Scientist: The surface this minibinder covers is a stretch of helices on a histidine-containing phosphotransfer protein from Salvia, with a largely nonpolar middle and polar, charged edges.

The target sequence is: MDFKSMDTKALHSLLIDSIHELEKQKFVDHHFRECHSLKEDNGLSFFLDLILIFLSDVESAVNEMEKAMNQEVVDFNQIYSYYIKLKGSSACIGACRITSTCSNLRYAIDNKSKEGCVQTISLMKDEYNGLNDQLSNIIKIEQELVSRATGQEQRDVIIRGVDGCRNI

The 78-residue binder starts as: MTKEEKLESMLKILKNVEPGIPFILKIFLNKIKRYIKIIDKDDPDSKEKLKDFLEHLDEILVDLIKDADDLLKRMLED

Predicted starting complex, target first:
């Protein structure tokens, strides 16, 4: 879908509908739409930034845990530390499927099972990829809305004549 | 393992947890600010949303402290 051809009001409606659809399909829980509502007090980029930081944190943690599994001796305390970070952050933003995989990871850690950790890290990677794919349109819509707001602010400054010396 | 080596190992592992704390706090602090603005004590829907938020806050923070304590105890046993 070409979001640049849609008016701003239509983009906002599409964003809300997209968030509700993800929650209906259980990719996220209700805490995700509550995080979106925080834009009202924190600026248009707030929700986009939370999403991007979270996705980056999950990807980084999965990569580091995969590296840990390739060592001759598995450091289960290292895996536990990533479990703590991801459980908290995923529950906080409402990424409920990733939160669920953290429970499986904890079980494998408690049993000191390398095979259990490898299987659960692979599952978490699959859930991350699925969530990333599902959030693709939301991210693009958010990026477009932020871009329009930034362009409006720059245009408003120019109209008021604040920056009359900027001609090449 | 010396006491210094054990402390350095703990520091390295706890540094993996630390970046998650600002993310969690950013969400919780902004939710608190929002609920202070919109709470209407006569609105049952407002009360239910606040209860859900406080239970969520409690669960995440309590679990974080409990799990961090458990991790440190496991490292001391090694």

How do they meet?

Colleague: Every structure and outcome here is a computational prediction about the interface, with nothing measured. Binder helix 1 sets F23, I24 and I27 into the middle, around target L50, F54, C92 and I93. Helix 2 runs from target H30 and H31 past K87 and I84 to Y80.

Scientist: The first mutant combines F23Y, F28P and K31R in helix 1. Binder F23 rests on target L50, I53, F54, S89 and I93, binder F28 touches target C92, and binder K31 pairs with target E34. Do these edits hurt binding?

Colleague: Yes, predicted binding suffers badly, and no reliable pose emerges. Proline may disrupt the helix, and tyrosine's hydroxyl may suit the greasy patch poorly, but their effects can't be separated.

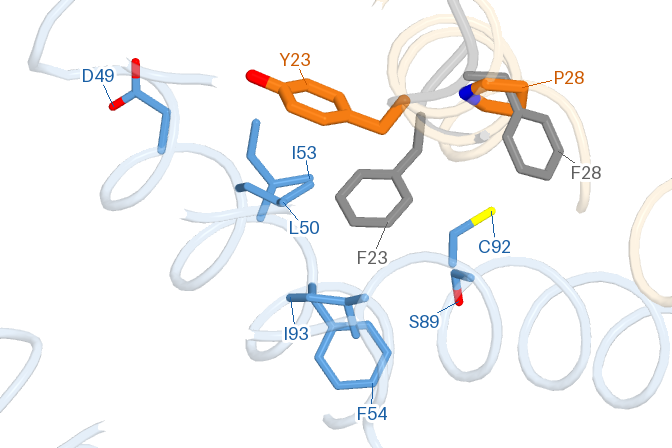
F23Y and F28P near target L50, F54, C92 and I93, with old side chains gray, new ones orange and target residues blue. Here and below, any dashes link polar atoms that lie close in one sampled model; the description keeps to bonds found in a majority of the models.

Scientist: In helix 2, H56 hydrogen-bonds to target H31 and the backbone of target A91. Is binding up, down or flat after H56F?

Colleague: Far down, in the prediction. The phenylalanine touches only target C92, and binder D52 loses its hydrogen bond to target H30. Lost polar contacts may contribute in this setting, though they needn't explain the whole drop.

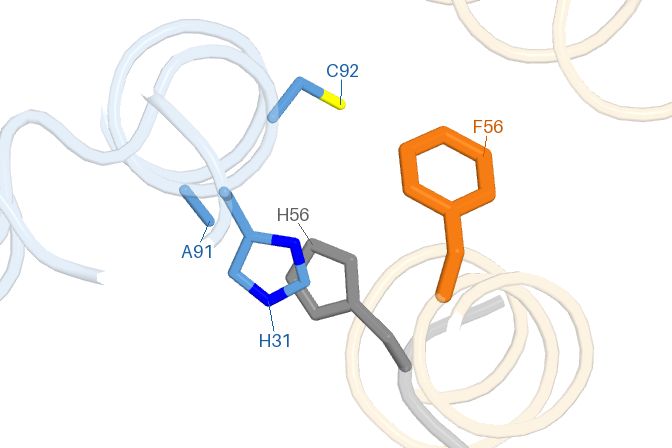
H56F beside target H31, A91 and C92.

Scientist: Take S9R, I13N and Y35F in helix 1. S9 has no lasting contact, I13 touches target N77, and Y35 grazes target E34. Does binding survive intact?

Colleague: Yes, predicted binding is about the same. Binder R9 forms a salt bridge with target D75, the asparagine only brushes the surface, and the phenylalanine has no steady partner. The starting sequence remains the working design.

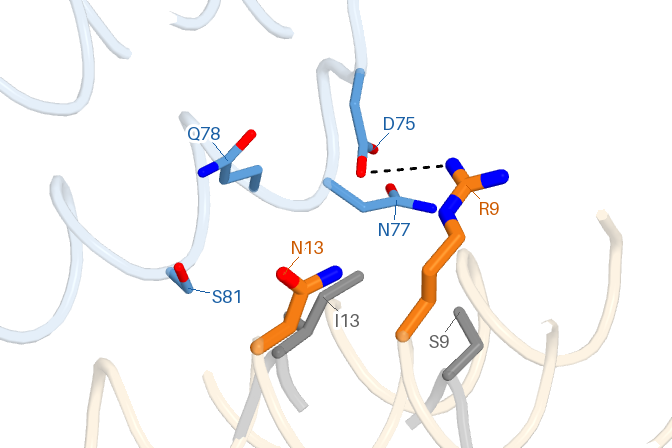
I13N and S9R near target D75, N77, Q78 and S81.

Scientist: D67 in helix 2 lies against target Y80 and I84 and forms salt bridges with target K87 and R106. Does D67V hurt binding?

Colleague: Yes, severely in the prediction, which cannot place the binder with confidence. Valine has no charge to offer those two basic residues, which likely explains the loss.

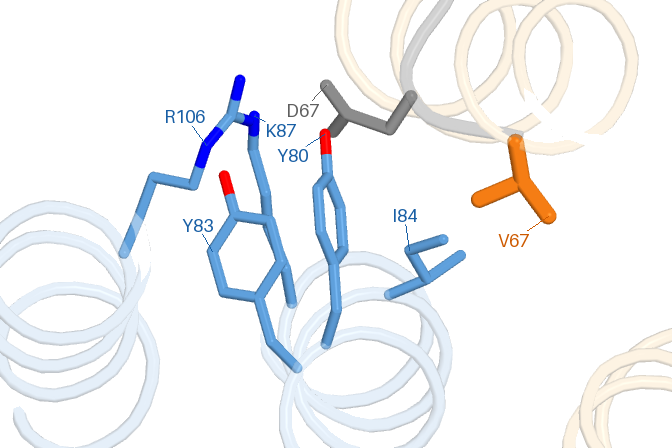
D67V laid onto the earlier pose, near target Y80, I84, K87 and R106.

Scientist: Next come N16D, F23L and A68T. Binder N16 hydrogen-bonds to target S81 and Y82, binder F23 fills the nonpolar middle, and binder A68 grazes target I84. Up, down or flat?

Colleague: Predicted binding is down. The aspartate keeps target S81 but loses Y82, the leucine misses target I93, and the threonine still only grazes. Poorer filling of the middle is plausible, but no edit is isolated.

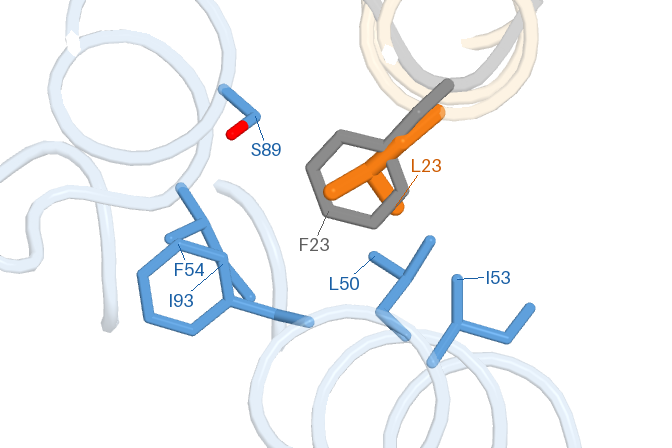
F23L among target L50, I53, F54, S89 and I93.

Scientist: Binder F28 leans on target C92. Does binding survive F28M intact?

Colleague: Yes, intact as modelled. Methionine makes no steady contact, so the ring's touch there seems dispensable. The edit isn't kept.

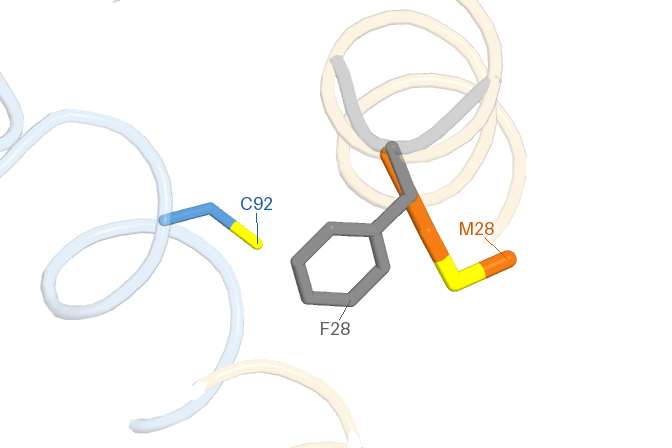
F28M beside target C92.

Scientist: Consider K26W, K37E and L71F. The two lysines meet target F46 and D41 respectively, while the helix 2 leucine nestles among target N77, Y80, S81 and I84. Does this set hurt binding?

Colleague: Yes, the predicted loss is large, with no trustworthy pose. Glutamate could repel target D41, and either new ring could crowd its site, but the cause is unresolved.

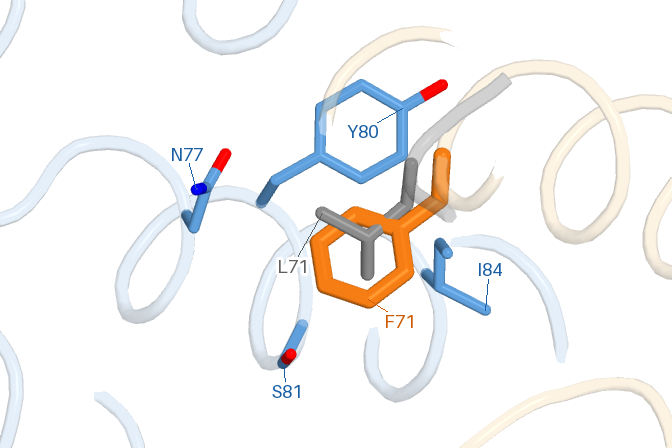
L71F near target N77, Y80, S81 and I84.

Scientist: Back to binder N16, with its hydrogen bonds to target S81 and Y82. Up, down or flat after N16W alone?

Colleague: Sharply down, by prediction. Tryptophan makes no lasting target contact. It is probably too bulky to settle there, so nothing replaces what asparagine supplied.

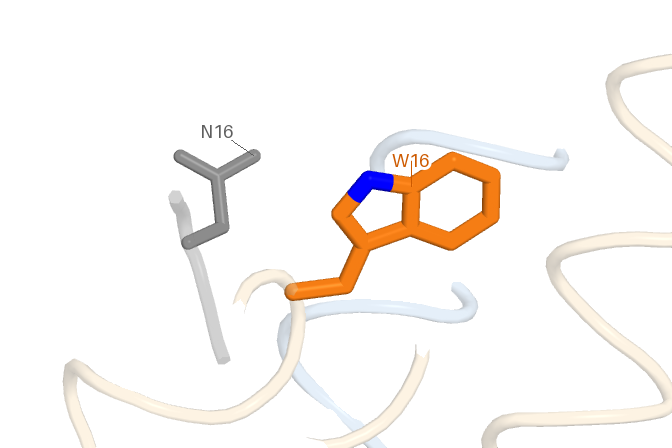
N16W with the old binder laid onto the new pose, and no target residue near enough to draw.

Scientist: Now I24T, D63Y and D67Y. The isoleucine covers target G88 and C92, both aspartates pair with target K87, and binder D67 also pairs with target R106. Does binding survive intact?

Colleague: No, it is predicted to weaken greatly, and the pose is uncertain. Removing the charge at binder position 67 echoes D67V, though the other edits may add to the damage.

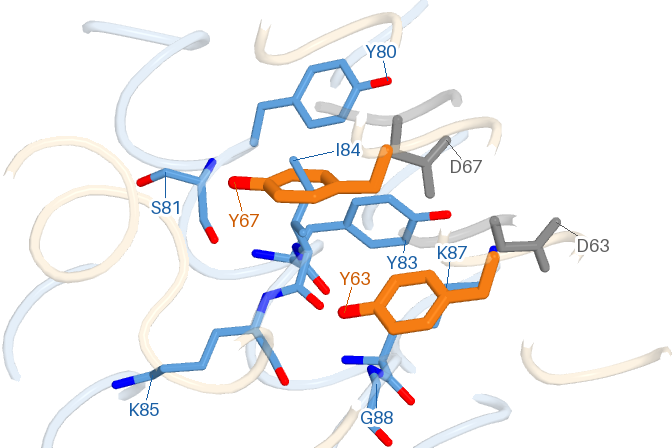
D63Y and D67Y laid onto the earlier pose, near target Y80, I84, K87 and G88.

Scientist: Another mutant has I24L, K31E and D52T. Binder I24 sits on target G88 and C92, binder K31 meets target E34 and L38, and binder D52 hydrogen-bonds to target H30. Do these hurt binding?

Colleague: Yes, computed binding falls steeply. The leucine keeps only target C92, the glutamate keeps only target L38, and the threonine has no steady partner. Binder F23 and I27 also lose target I93. Disturbed central packing and repulsion from target E34 are both possible causes.

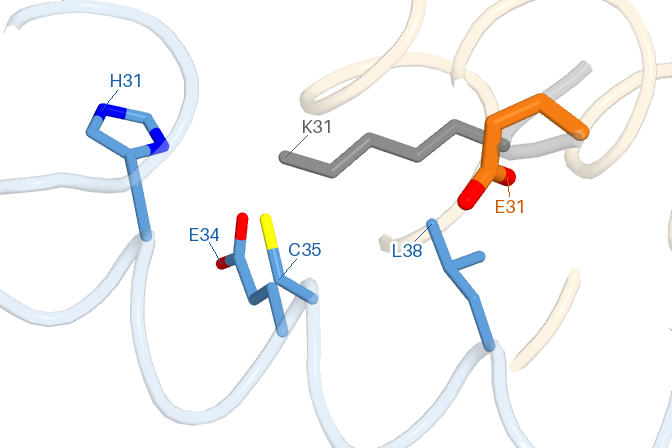
K31E near target H31, E34, C35 and L38.

Scientist: P22 in helix 1 has no steady contact with the target. Up, down or flat after P22K?

Colleague: Up, in the prediction, so P22K enters the working design. The lysine has no steady partner either, but binder K12 and N16 now reach target Q78, and binder I13 meets target S81. Binder K31 loses its salt bridge. Removing proline may let the helix form more regularly and seat better.

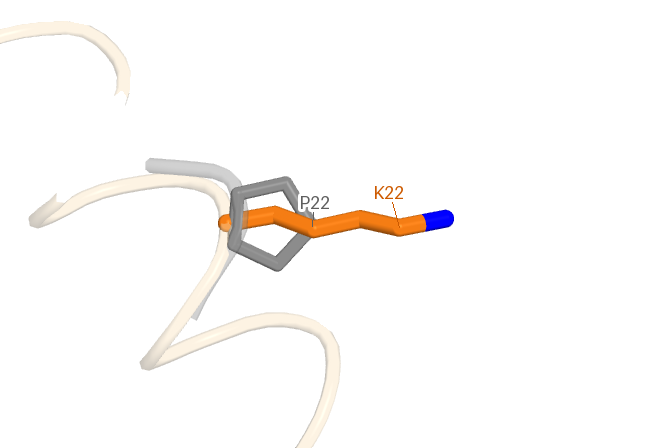
P22K, with no target residue near enough to draw.

Scientist: On this new background, binder H56 still hydrogen-bonds to target H31 and A91. Does binding survive H56F intact?

Colleague: Yes, this time predicted binding holds, though the edit isn't kept. The ring lies against target H31, A91 and C92, and binder K31 gains bonds to target H31 and E34. These contacts may offset the lost hydrogen bonds. An edit's cost can depend on the sequence around it.

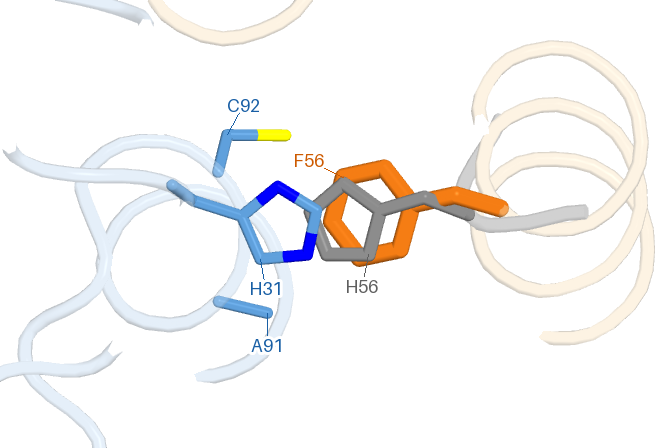
H56F next to target H31, A91 and C92.

Scientist: K37 in helix 1 forms a salt bridge with target D41. Does K37R hurt binding?

Colleague: No, modelled binding is essentially unchanged. Arginine reaches both target E40 and D41, but an extra salt bridge at the edge may be worth little where water competes. Lysine stays.

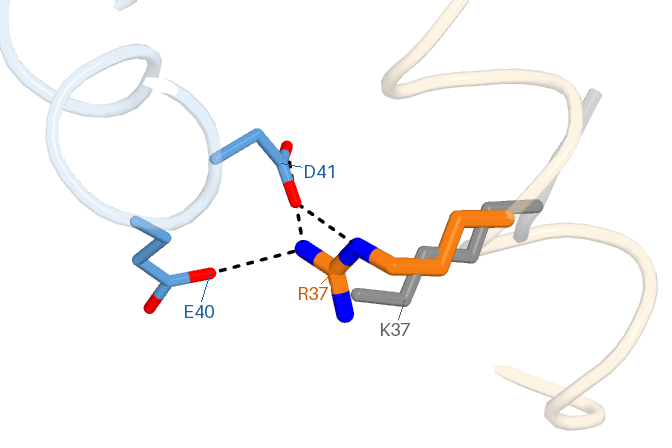
K37R beside target E40 and D41.

Scientist: Suppose K37R comes with D63E and R74Y. Binder K37 pairs with target D41, and binder D63 with target K87. Binder R74 touches target Y80 and pairs with D110, close to the like-charged target R106. Up, down or flat?

Colleague: Flat, as computed, and none is kept. Arginine again reaches both acids, glutamate preserves the salt bridge, and tyrosine rests on target Y80 while hydrogen-bonding to D110. Binder D67 gains target Y83 as binder D70 loses target Y80, so gains and losses may cancel.

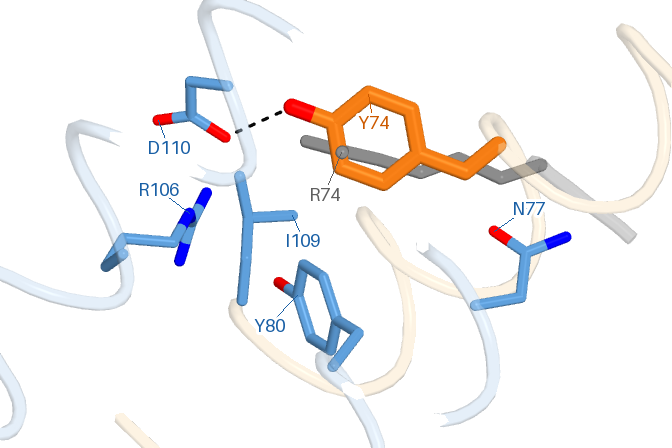
R74Y near target Y80, R106 and D110.

Scientist: Then N16V, R34Y and A68T. Binder N16 hydrogen-bonds to target Q78, S81 and Y82. Binder R34 touches target S37 and L38 and pairs with E40 and D41, while binder A68 grazes target I84. Does binding survive intact?

Colleague: Yes, and it is predicted to improve, so all three join the working design. Valine fits against target S81, Y82 and K85, tyrosine rests on target L38, and threonine now settles on target I84. Binder K31 regains its salt bridge. Snug packing may outweigh the lost polar bonds, but no single edit can take the credit.

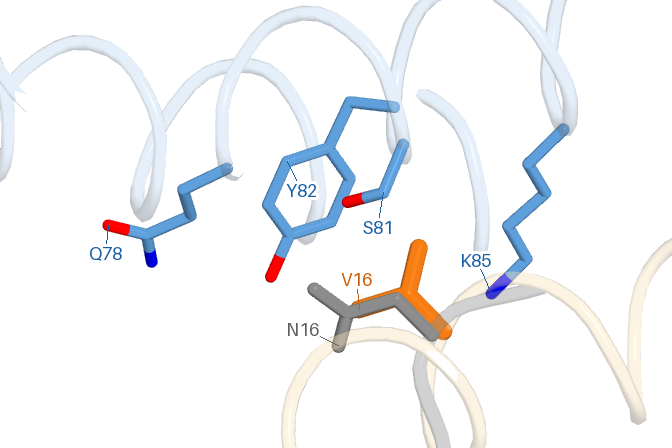
N16V among target Q78, S81, Y82 and K85.

Scientist: What about I13N, K37R and L72I? Binder I13 touches target S81, binder K37 pairs with target D41, and L72 in helix 2 has no regular partner. Do they hurt binding?

Colleague: No, expected binding stays about level. Asparagine keeps target S81, arginine adds target E40, and isoleucine has no regular partner either. The interface seems little altered, and the working design stands.

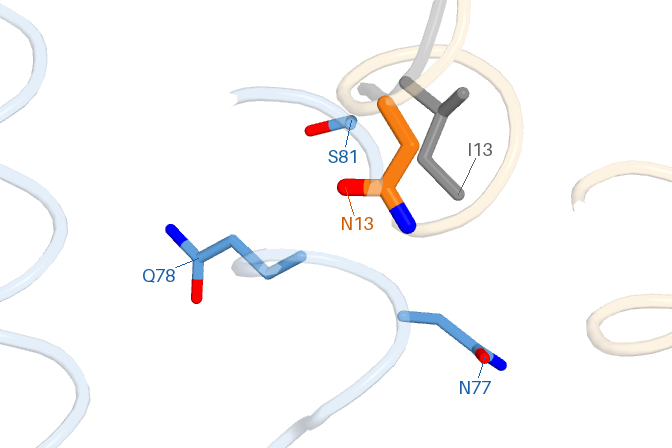
I13N near target N77, Q78 and S81.

Scientist: And I13N alone, replacing the isoleucine that touches target S81: up, down or flat?

Colleague: Flat in the prediction, so isoleucine stays. Asparagine makes the same contact, suggesting this edge position doesn't require a nonpolar side chain.

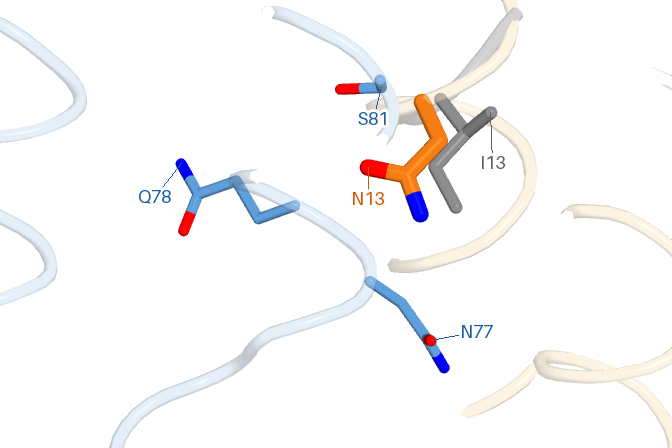
I13N alone, beside target N77, Q78 and S81.

Scientist: Binder K31 pairs with target E34 and touches target L38. Does binding survive K31Y intact?

Colleague: Yes, intact by prediction, though it isn't adopted. Tyrosine lies against both residues, while binder F23 and K26 lose some packing. The salt bridge appears replaceable.

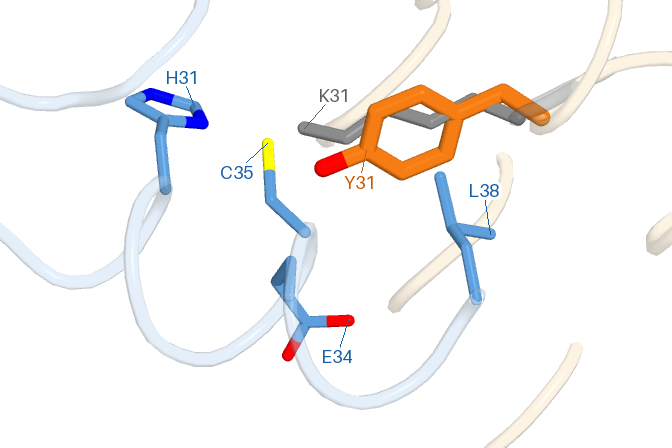
K31Y near target H31, E34, C35 and L38.

Scientist: Which design comes out best overall?

Colleague: The one carrying N16V, P22K, R34Y and A68T. It is predicted to bind better than the start, with a confidently modelled interface.

Its sequence is: MTKEEKLESMLKILKVVEPGIKFILKIFLNKIKYYIKIIDKDDPDSKEKLKDFLEHLDEILVDLIKDTDDLLKRMLED

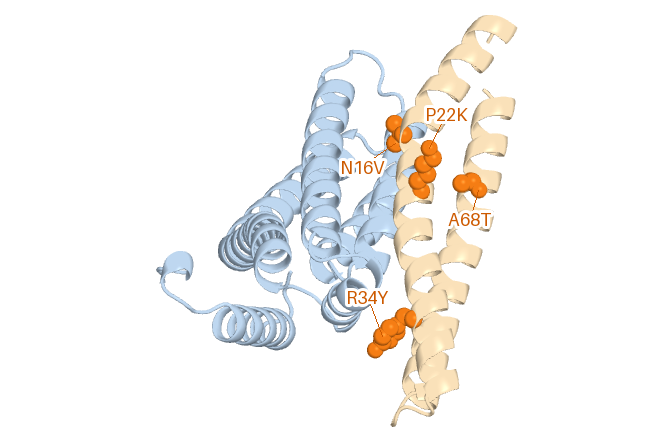
The whole final complex, with the target pale blue, the binder pale orange and side chains that differ from the start as orange spheres.

Scientist: So what does this target want from a binder?

Colleague: The predictions favor nonpolar side chains at binder positions 23, 24 and 27, covering the patch around target L50, F54, C92 and I93, although none is changed alone. They favor an acid at binder position 67, facing target K87 and R106, with binder D63 and D70 adding salt bridges and binder L71 covering target Y80 and I84.

They also favor lysine over proline at position 22 in helix 1, and a compact valine at 16 together with tyrosine at 34 and threonine at 68. Histidine is the safer choice at binder position 56, since phenylalanine's effect depends on the background. Binder positions 13, 28, 31 and 37 tolerate some change, and extra salt bridges at the edge bring no clear predicted gain.

The clearest things to avoid are a very bulky residue at binder position 16 and loss of the charge at 67. Less certainly, because those edits come in groups, the predictions disfavor a new proline within helix 1, polar groups in the nonpolar middle, and acids facing target E34 or D41.